Researcher: The target is an archaeal rhodanese domain-containing protein: MQNIEYEEALAVAKQNGKKLVWLGSEPTDYIRSLLDLEEEVIEAADPMEMLNAPKEELLKYEGSVLVCYHGNTSAFVSEMIKDKHGIETFNLKGGITSIVGEIF
The starting binder is a nanobody, numbered sequentially along its chain: QVQLVESGGGLVQAGGSLRLSCAASGSISSDDVTGWYRQAPGKQRELVAAIFDDGTIGYADSVKGRFTLSRDNAKNTVYLQMNSLKPEDTAVYYCNVYSTQNYWGQGTQVTVSS

This is the structural model for those sequences.
């Protein structure tokens, strides 16, 4: 698992042909608007569905940047899928609250 | 530094219930990922249930509908209510807090007899 800062997160995802992957419970449209992002640069995933999923369903996340509220859920998921399946992802350090502050 | 102490394990017949407790020596932050793992003899440790940093709770498919994870912030304690227990649930159960550090308890044995 690699922690990265927001300044690099969009560029890294784009270089890998991937997206930011939002793991929080807020609708992705709200998060996209909050971060002033275009629709195609962010998508949603459920953290426990990812943790329960077989490797084949997770390969699409290779090289993606995982994002949550505080960076702990996304770091946890990133580490677990690497340990279990060898799938490499990045983690947005500090989550979206590091960018915009607490949103609930 | 956080120290975690599990309790509530024991021997129970299939179909029975147990409630596991995990008391933390320090505060468990809502920002942390908190949960339970289990490890049966000869198997890899597996995630059973977790509370994520947005407060949502997830369960492994093998325990959905039978186990309930909850947290009492005033007591700095996390609980796992285990109903409709099966022999396959036999394992050592570990409490875990994932933050900047990964904290583990020493485990509590759950044995489900047929």
């Amino acid at each position: 698992m690699q922690n990265i800062e927001y300044e690099e997160a969009l560029a890294v995802a784009k270089q890998n042909g991937k997206k930011l992957v939002w793991l929080g419970s807020e609708p992705t449209d709200y998060i996209r608007s909050l971060l002033d992002l275009e629709e195609e640069v962010i998508e949603a995933a459920d953290p426990m569905e990812m943790l329960n999923a077989p490797k084949e369903e997770l390969l699409k996340y290779e090289g993606s940047v995982l994002v949550c509220y505080h960076g702990n859920t996304s770091a946890f998921v990133s580490e677990m899928i690497k340990d279990k399946h060898g799938i490499e992802t990045f983690n947005l350090k500090g989550g979206i609250t590091s960018i915009v502050g607490e949103i609930f | 530094q956080v120290q975690l102490v599990e309790s509530g394990g024991g021997l129970v017949q299939a179909g029975g219930s147990l409630r596991l407790s995990c008391a933390a020596s320090g505060s468990i932050s809502s920002d942390d990922v908190t949960g339970w793992y289990r490890q049966a003899p000869g198997k890899q440790r597996e995630l059973v249930a977790a509370i994520f940093d947005d407060g949502t709770i997830g369960y492994a498919d093998s325990v959905k509908g039978r186990f309930t994870l909850s947290r009492d912030n005033a007591k700095n304690t996390v609980y796992l209510q285990m109903n409709s227990l099966k022999p396959e649930d036999t394992a050592v159960y570990y409490c875990n807090v994932y933050s900047t550090q990964n904290y583990w308890g020493q485990g509590t044995q759950v044995t489900v007899s047929s």
Where do they meet?

Modeller: The target offers a largely hydrophobic helical surface, including P47, M48, L51 and F76, beside a loop running from C68 to G71 and the start of a helix at N72 and T73. The binder covers this site with its three CDR loops and some framework residues. Every structure and outcome here is a computed prediction, plausible but untested by experiment.

Researcher: What does the mutation D31R do in CDR1?

Modeller: The binder's D31 hydrogen-bonds to the target's H70 and N72 but lies near the like charge of its E102. With arginine, the modelled interaction gets stronger, and this variant becomes the reference. R31 keeps those bonds and forms a salt bridge with E102, so relief of repulsion, the new attraction or both could account for the gain.

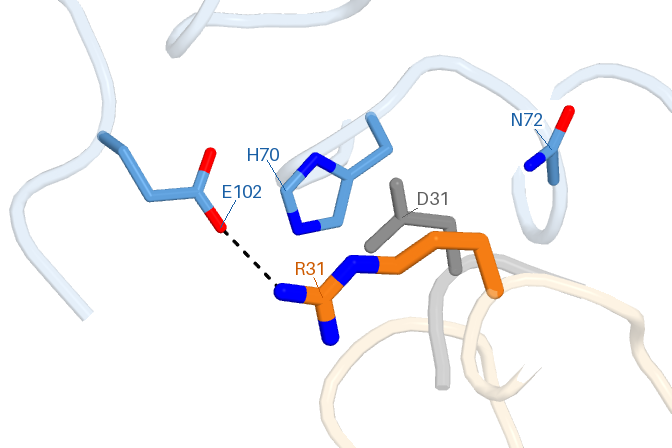
D31R with the target's H70, N72 and E102, showing the old side chain in gray, the new in orange and target residues in blue. Dashes in these pictures mark polar contacts in a single prediction; the text goes by what most predictions agree on, which may be fewer bonds.

Researcher: What about F52I with T56L, both in CDR2?

Modeller: The binder's F52 rests against the target's P47, M48, L51 and T73, while T56 only grazes its S25. The variant ranks far worse. I52 reaches only T73, L56 stays marginal, and the binder's D53 loses its hold on the target's H70. The smaller isoleucine probably leaves the hydrophobic patch uncovered, though the two mutations are not separated.

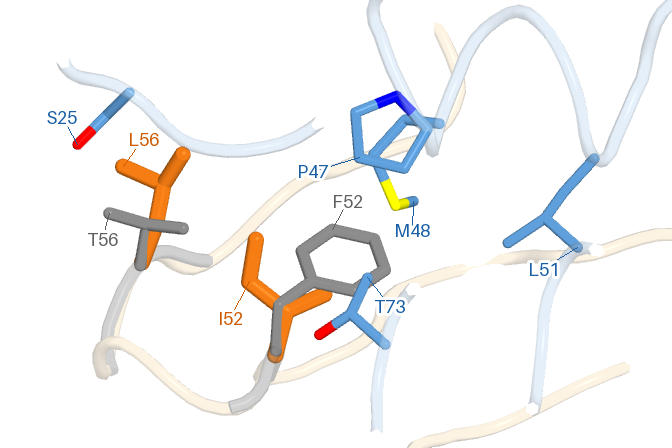
F52I and T56L with the target's S25, P47, M48, L51 and T73.

Researcher: And F52W with G58S?

Modeller: F52 covers that same patch, and the binder's G58, also in CDR2, hardly reaches the target's M48. The modelled interface improves, and both mutations join D31R in the reference. W52 keeps the phenylalanine's partners, S58 settles against M48, and the binder's N96 now meets the target's F76. A broader ring and a small added side chain may fill the space better, but neither can be credited alone.

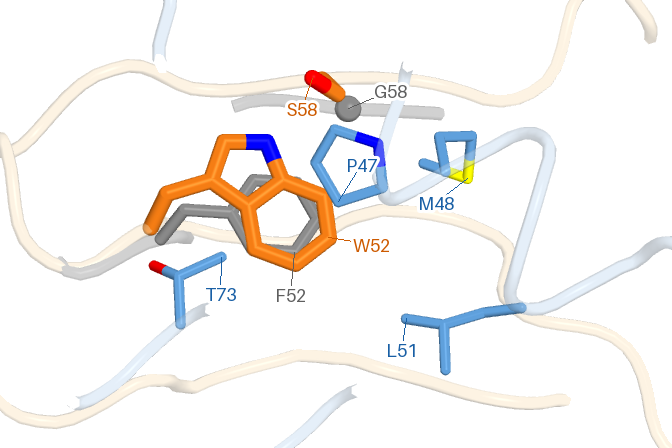
F52W and G58S with the target's P47, M48, L51 and T73.

Researcher: How does D53E fare alongside Y98W?

Modeller: D53, in CDR2, hydrogen-bonds to the target's backbone from H70 to T73 and to the T73 side chain. Y98, in CDR3, lies on the target's A75 and F76 and hydrogen-bonds to its E79. The ranking is about level, so the reference stays. E53 still bonds to that backbone stretch, while W98 trades the hydrogen bond for packing on E79 and the target's M1. Backbone NH groups at the start of a helix often welcome a carboxylate, which may explain why glutamate fits.

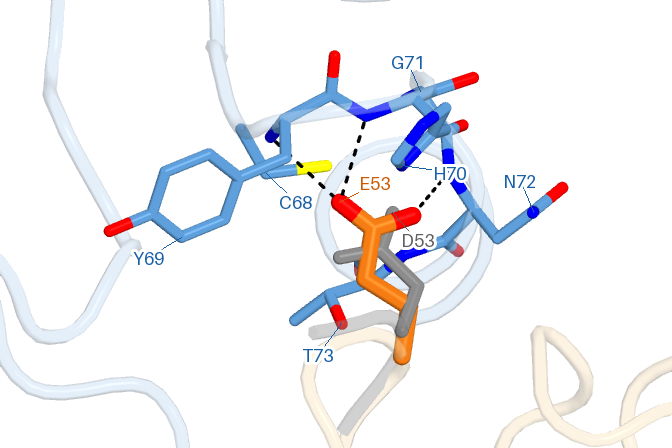
D53E with the target's C68 through T73.

Researcher: What happens with Y59W and N96G?

Modeller: Y59, in CDR2, just brushes the target's M48, and N96, in CDR3, leans on its F76. This pair is expected to hurt. W59 adds no real contact, G96 has no steady partner, and the binder's Y98 loses its bond to the target's E79, although the binder's N102 gains one. Lost packing or a floppier CDR3 could be responsible, but so could the tryptophan.

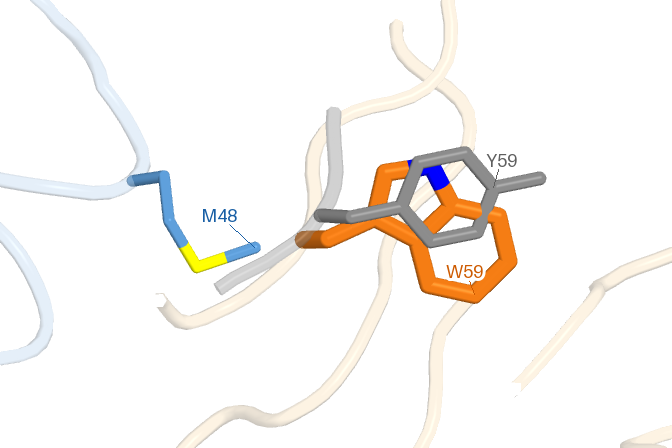
Y59W with the target's M48.

Researcher: What of D53L with D54T?

Modeller: D53 holds the target's H70 to T73 backbone, and its CDR2 neighbour D54 hydrogen-bonds to the target's S25 and touches Y69. The modelled interface deteriorates sharply. The binder has no reliable placement, so there are no new contacts to describe. Leucine's side chain cannot accept hydrogen bonds, a plausible cause, though D54T may contribute.

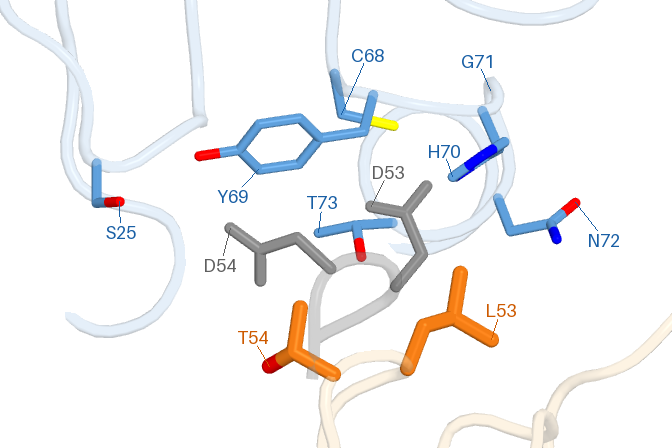
D53L and D54T with the target's S25 and C68 through T73.

Researcher: Suppose R31N is combined with Y98W.

Modeller: R31 touches the target's H70, bonds through its backbone to N72 and pairs with E102, while Y98 meets A75, F76 and E79. The modelled interaction is essentially unchanged. N31 keeps the target's H70 and N72 without the salt bridge, and W98 spreads onto its M1 and N72. Either both mutations are tolerated or their effects cancel.

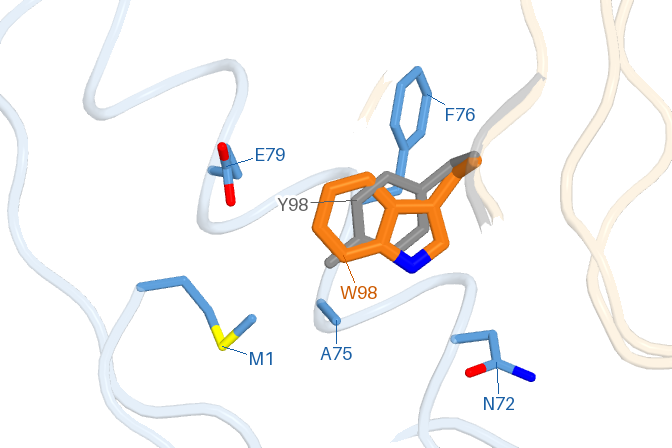
Y98W with the target's M1, N72, A75, F76 and E79.

Researcher: What do D53N and S58T do together?

Modeller: D53 bonds along the target's H70 to T73 stretch, and S58 sits against its M48. The modelled interaction gets much weaker. N53 keeps hydrogen bonds only to T73, T58 scarcely meets M48, and the binder's R31 loses its bond to the target's N72. Asparagine has nearly the shape of aspartate, which suggests that the charge matters, although S58T could share the blame.

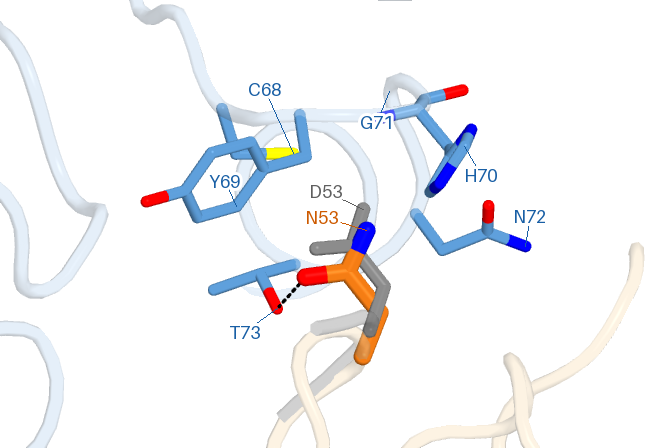
D53N with the target's C68 through T73.

Researcher: And D53L paired with T56G?

Modeller: D53 has its backbone network, whereas T56 lies at the fringe, near the target's S25. The variant ranks far worse. Again the binder cannot be placed with confidence. D53L is common to both such variants, making it the likelier cause.

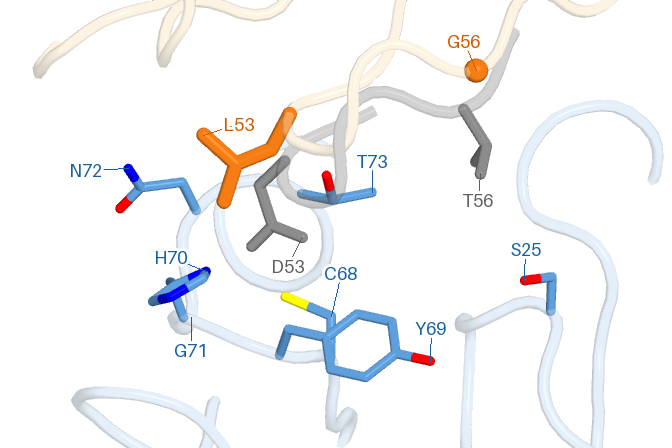
D53L and T56G with the target's S25 and C68 through T73.

Researcher: What does R31H do on its own?

Modeller: It replaces the arginine that contacts the target's H70, N72 and E102. The variant ranks about the same. H31 hydrogen-bonds to H70 and keeps the backbone bond to N72. The salt bridge disappears, as does the bond from the binder's Y98 to the target's E79, so neither seems essential.

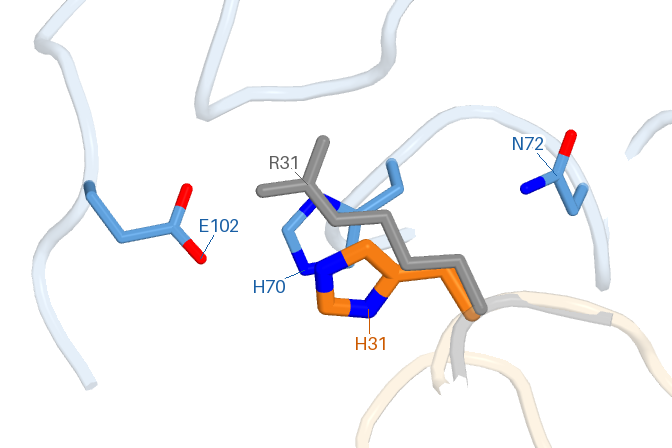
R31H with the target's H70, N72 and E102.

Researcher: How about D53F?

Modeller: The aspartate being replaced is the one bonded to the target's H70 to T73 backbone. This mutation is expected to hurt badly. F53 lies against H70 and N72 without hydrogen bonds, and the binder's R31 loses its contacts too. The ring probably leaves polar backbone groups unsatisfied and pushes the neighbouring CDR1 away.

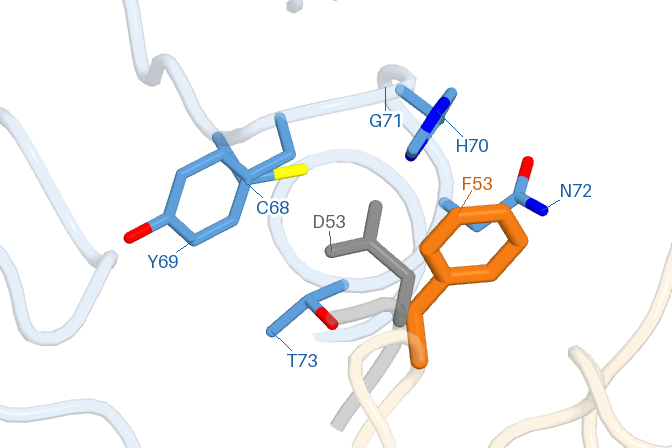
D53F with the target's C68 through T73.

Researcher: What about T34A in CDR1 with N102I in CDR3?

Modeller: The binder's T34 has no lasting contact with the target, and its N102 touches the target's F76. The modelled interface neither improves nor deteriorates appreciably. A34 remains out of contact, I102 extends to the target's E79 and M80, and the binder's Y98 loses its bond to E79. The extra packing brings no clear net gain.

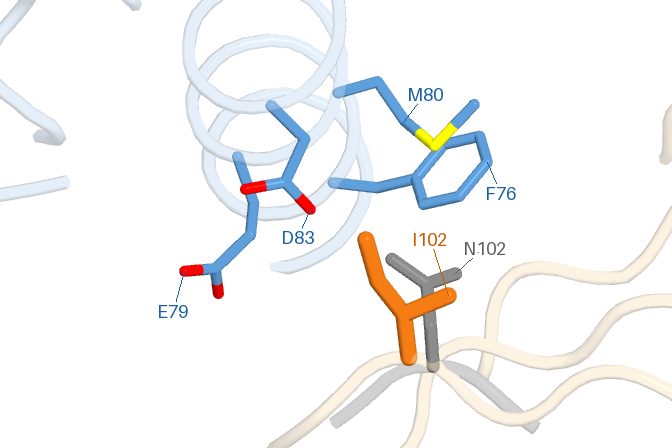
N102I with the target's F76, E79, M80 and D83.

Researcher: And D53T?

Modeller: D53 reaches the target's H70, G71, N72 and T73. With threonine, the modelled interaction gets far weaker. T53 bonds only to T73. Being polar is apparently not enough, since a short, neutral side chain cannot stand in for the carboxylate along the loop.

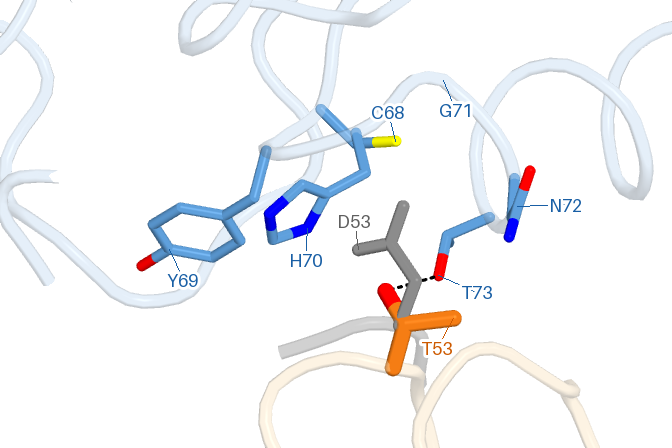
D53T with the target's C68 through T73.

Researcher: What does S58L do?

Modeller: S58 is tucked against the target's M48. The variant ranks worse. L58 still touches M48, while the binder's W52 gains the target's F76 and its Y98 loses the bond to E79. These contacts don't explain the drop, though leucine may be too bulky here.

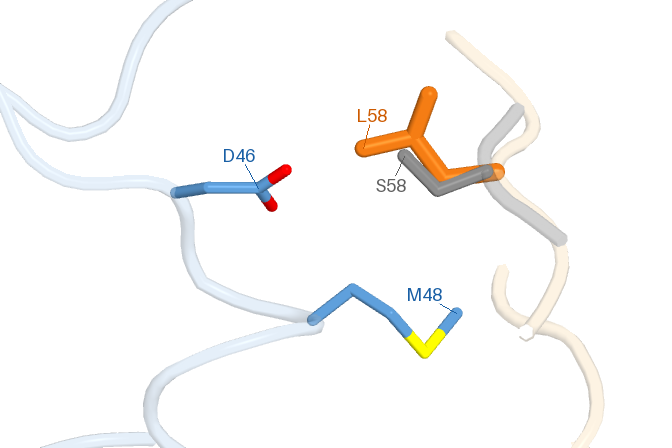
S58L with the target's D46 and M48.

Researcher: How does R31L compare?

Modeller: R31 has its contacts with the target's H70 and N72 and the salt bridge to E102. The predicted outcome is much the same. L31 still packs on H70 and keeps the backbone bond to N72, which needs no particular side chain. Since histidine and leucine each match arginine, the gain from D31R probably comes mainly from removing a negative charge near E102.

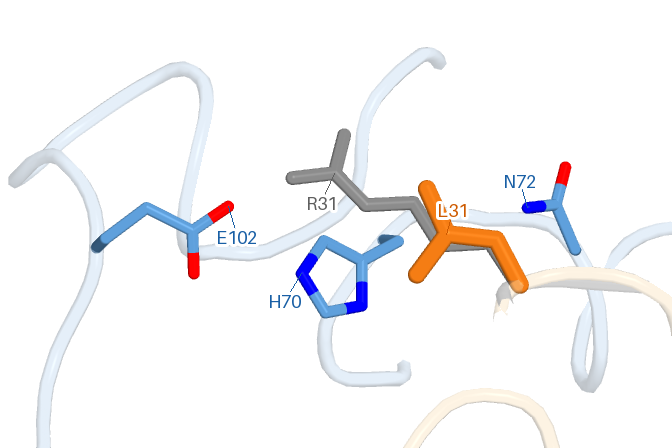
R31L with the target's H70, N72 and E102.

Researcher: What happens with N102T?

Modeller: The binder's N102 rests on the target's F76. The ranking holds roughly steady. T102 gives up that contact and hydrogen-bonds to the target's E79, while the binder's Y98 loses its own bond there. This looks like an even exchange at a tolerant position.

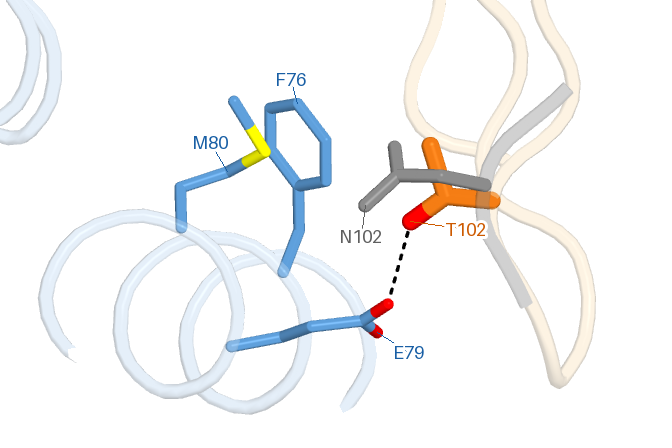
N102T with the target's F76, E79 and M80.

Researcher: Which design comes out best overall?

Modeller: The reference carrying D31R, F52W and G58S, which ranks far better than the start and has a confidently predicted interface: QVQLVESGGGLVQAGGSLRLSCAASGSISSRDVTGWYRQAPGKQRELVAAIWDDGTISYADSVKGRFTLSRDNAKNTVYLQMNSLKPEDTAVYYCNVYSTQNYWGQGTQVTVSS

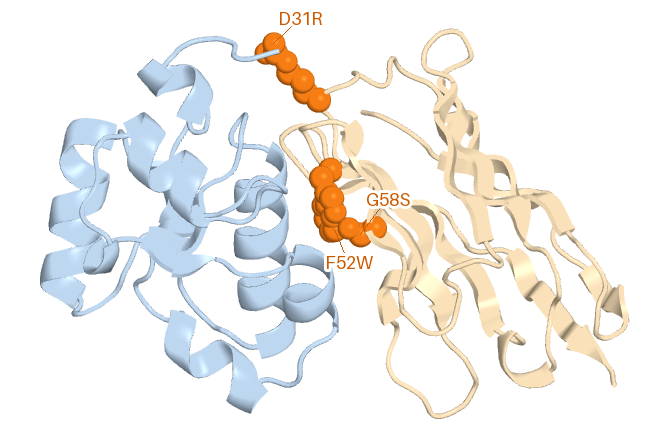
The whole final complex, with the target in pale blue, the binder in pale orange and the side chains that differ from the start as orange spheres.

Researcher: So what does this target want from a binder?

Modeller: Above all, the predictions favor a carboxylate at binder position 53, facing the target's H70 to T73 backbone. Aspartate serves, and glutamate appears tolerated, while every variant with a neutral residue there ranks far worse. They also favor a large aromatic at binder position 52 over the target's P47, M48 and L51, and a small residue such as serine at 58 beside M48, although tryptophan and serine appear only together. At binder position 31, arginine, histidine and leucine all suit, and the thing to avoid seems to be a negative charge near the target's E102.

Around the target's F76, the binder's V33, Y37, N96 and Y98 provide packing, with either tyrosine or tryptophan apparently acceptable at 98 and some freedom at 102. The predictions argue against leucine at binder position 58 and, less surely because other mutations accompany them, against isoleucine at 52 and glycine at 96.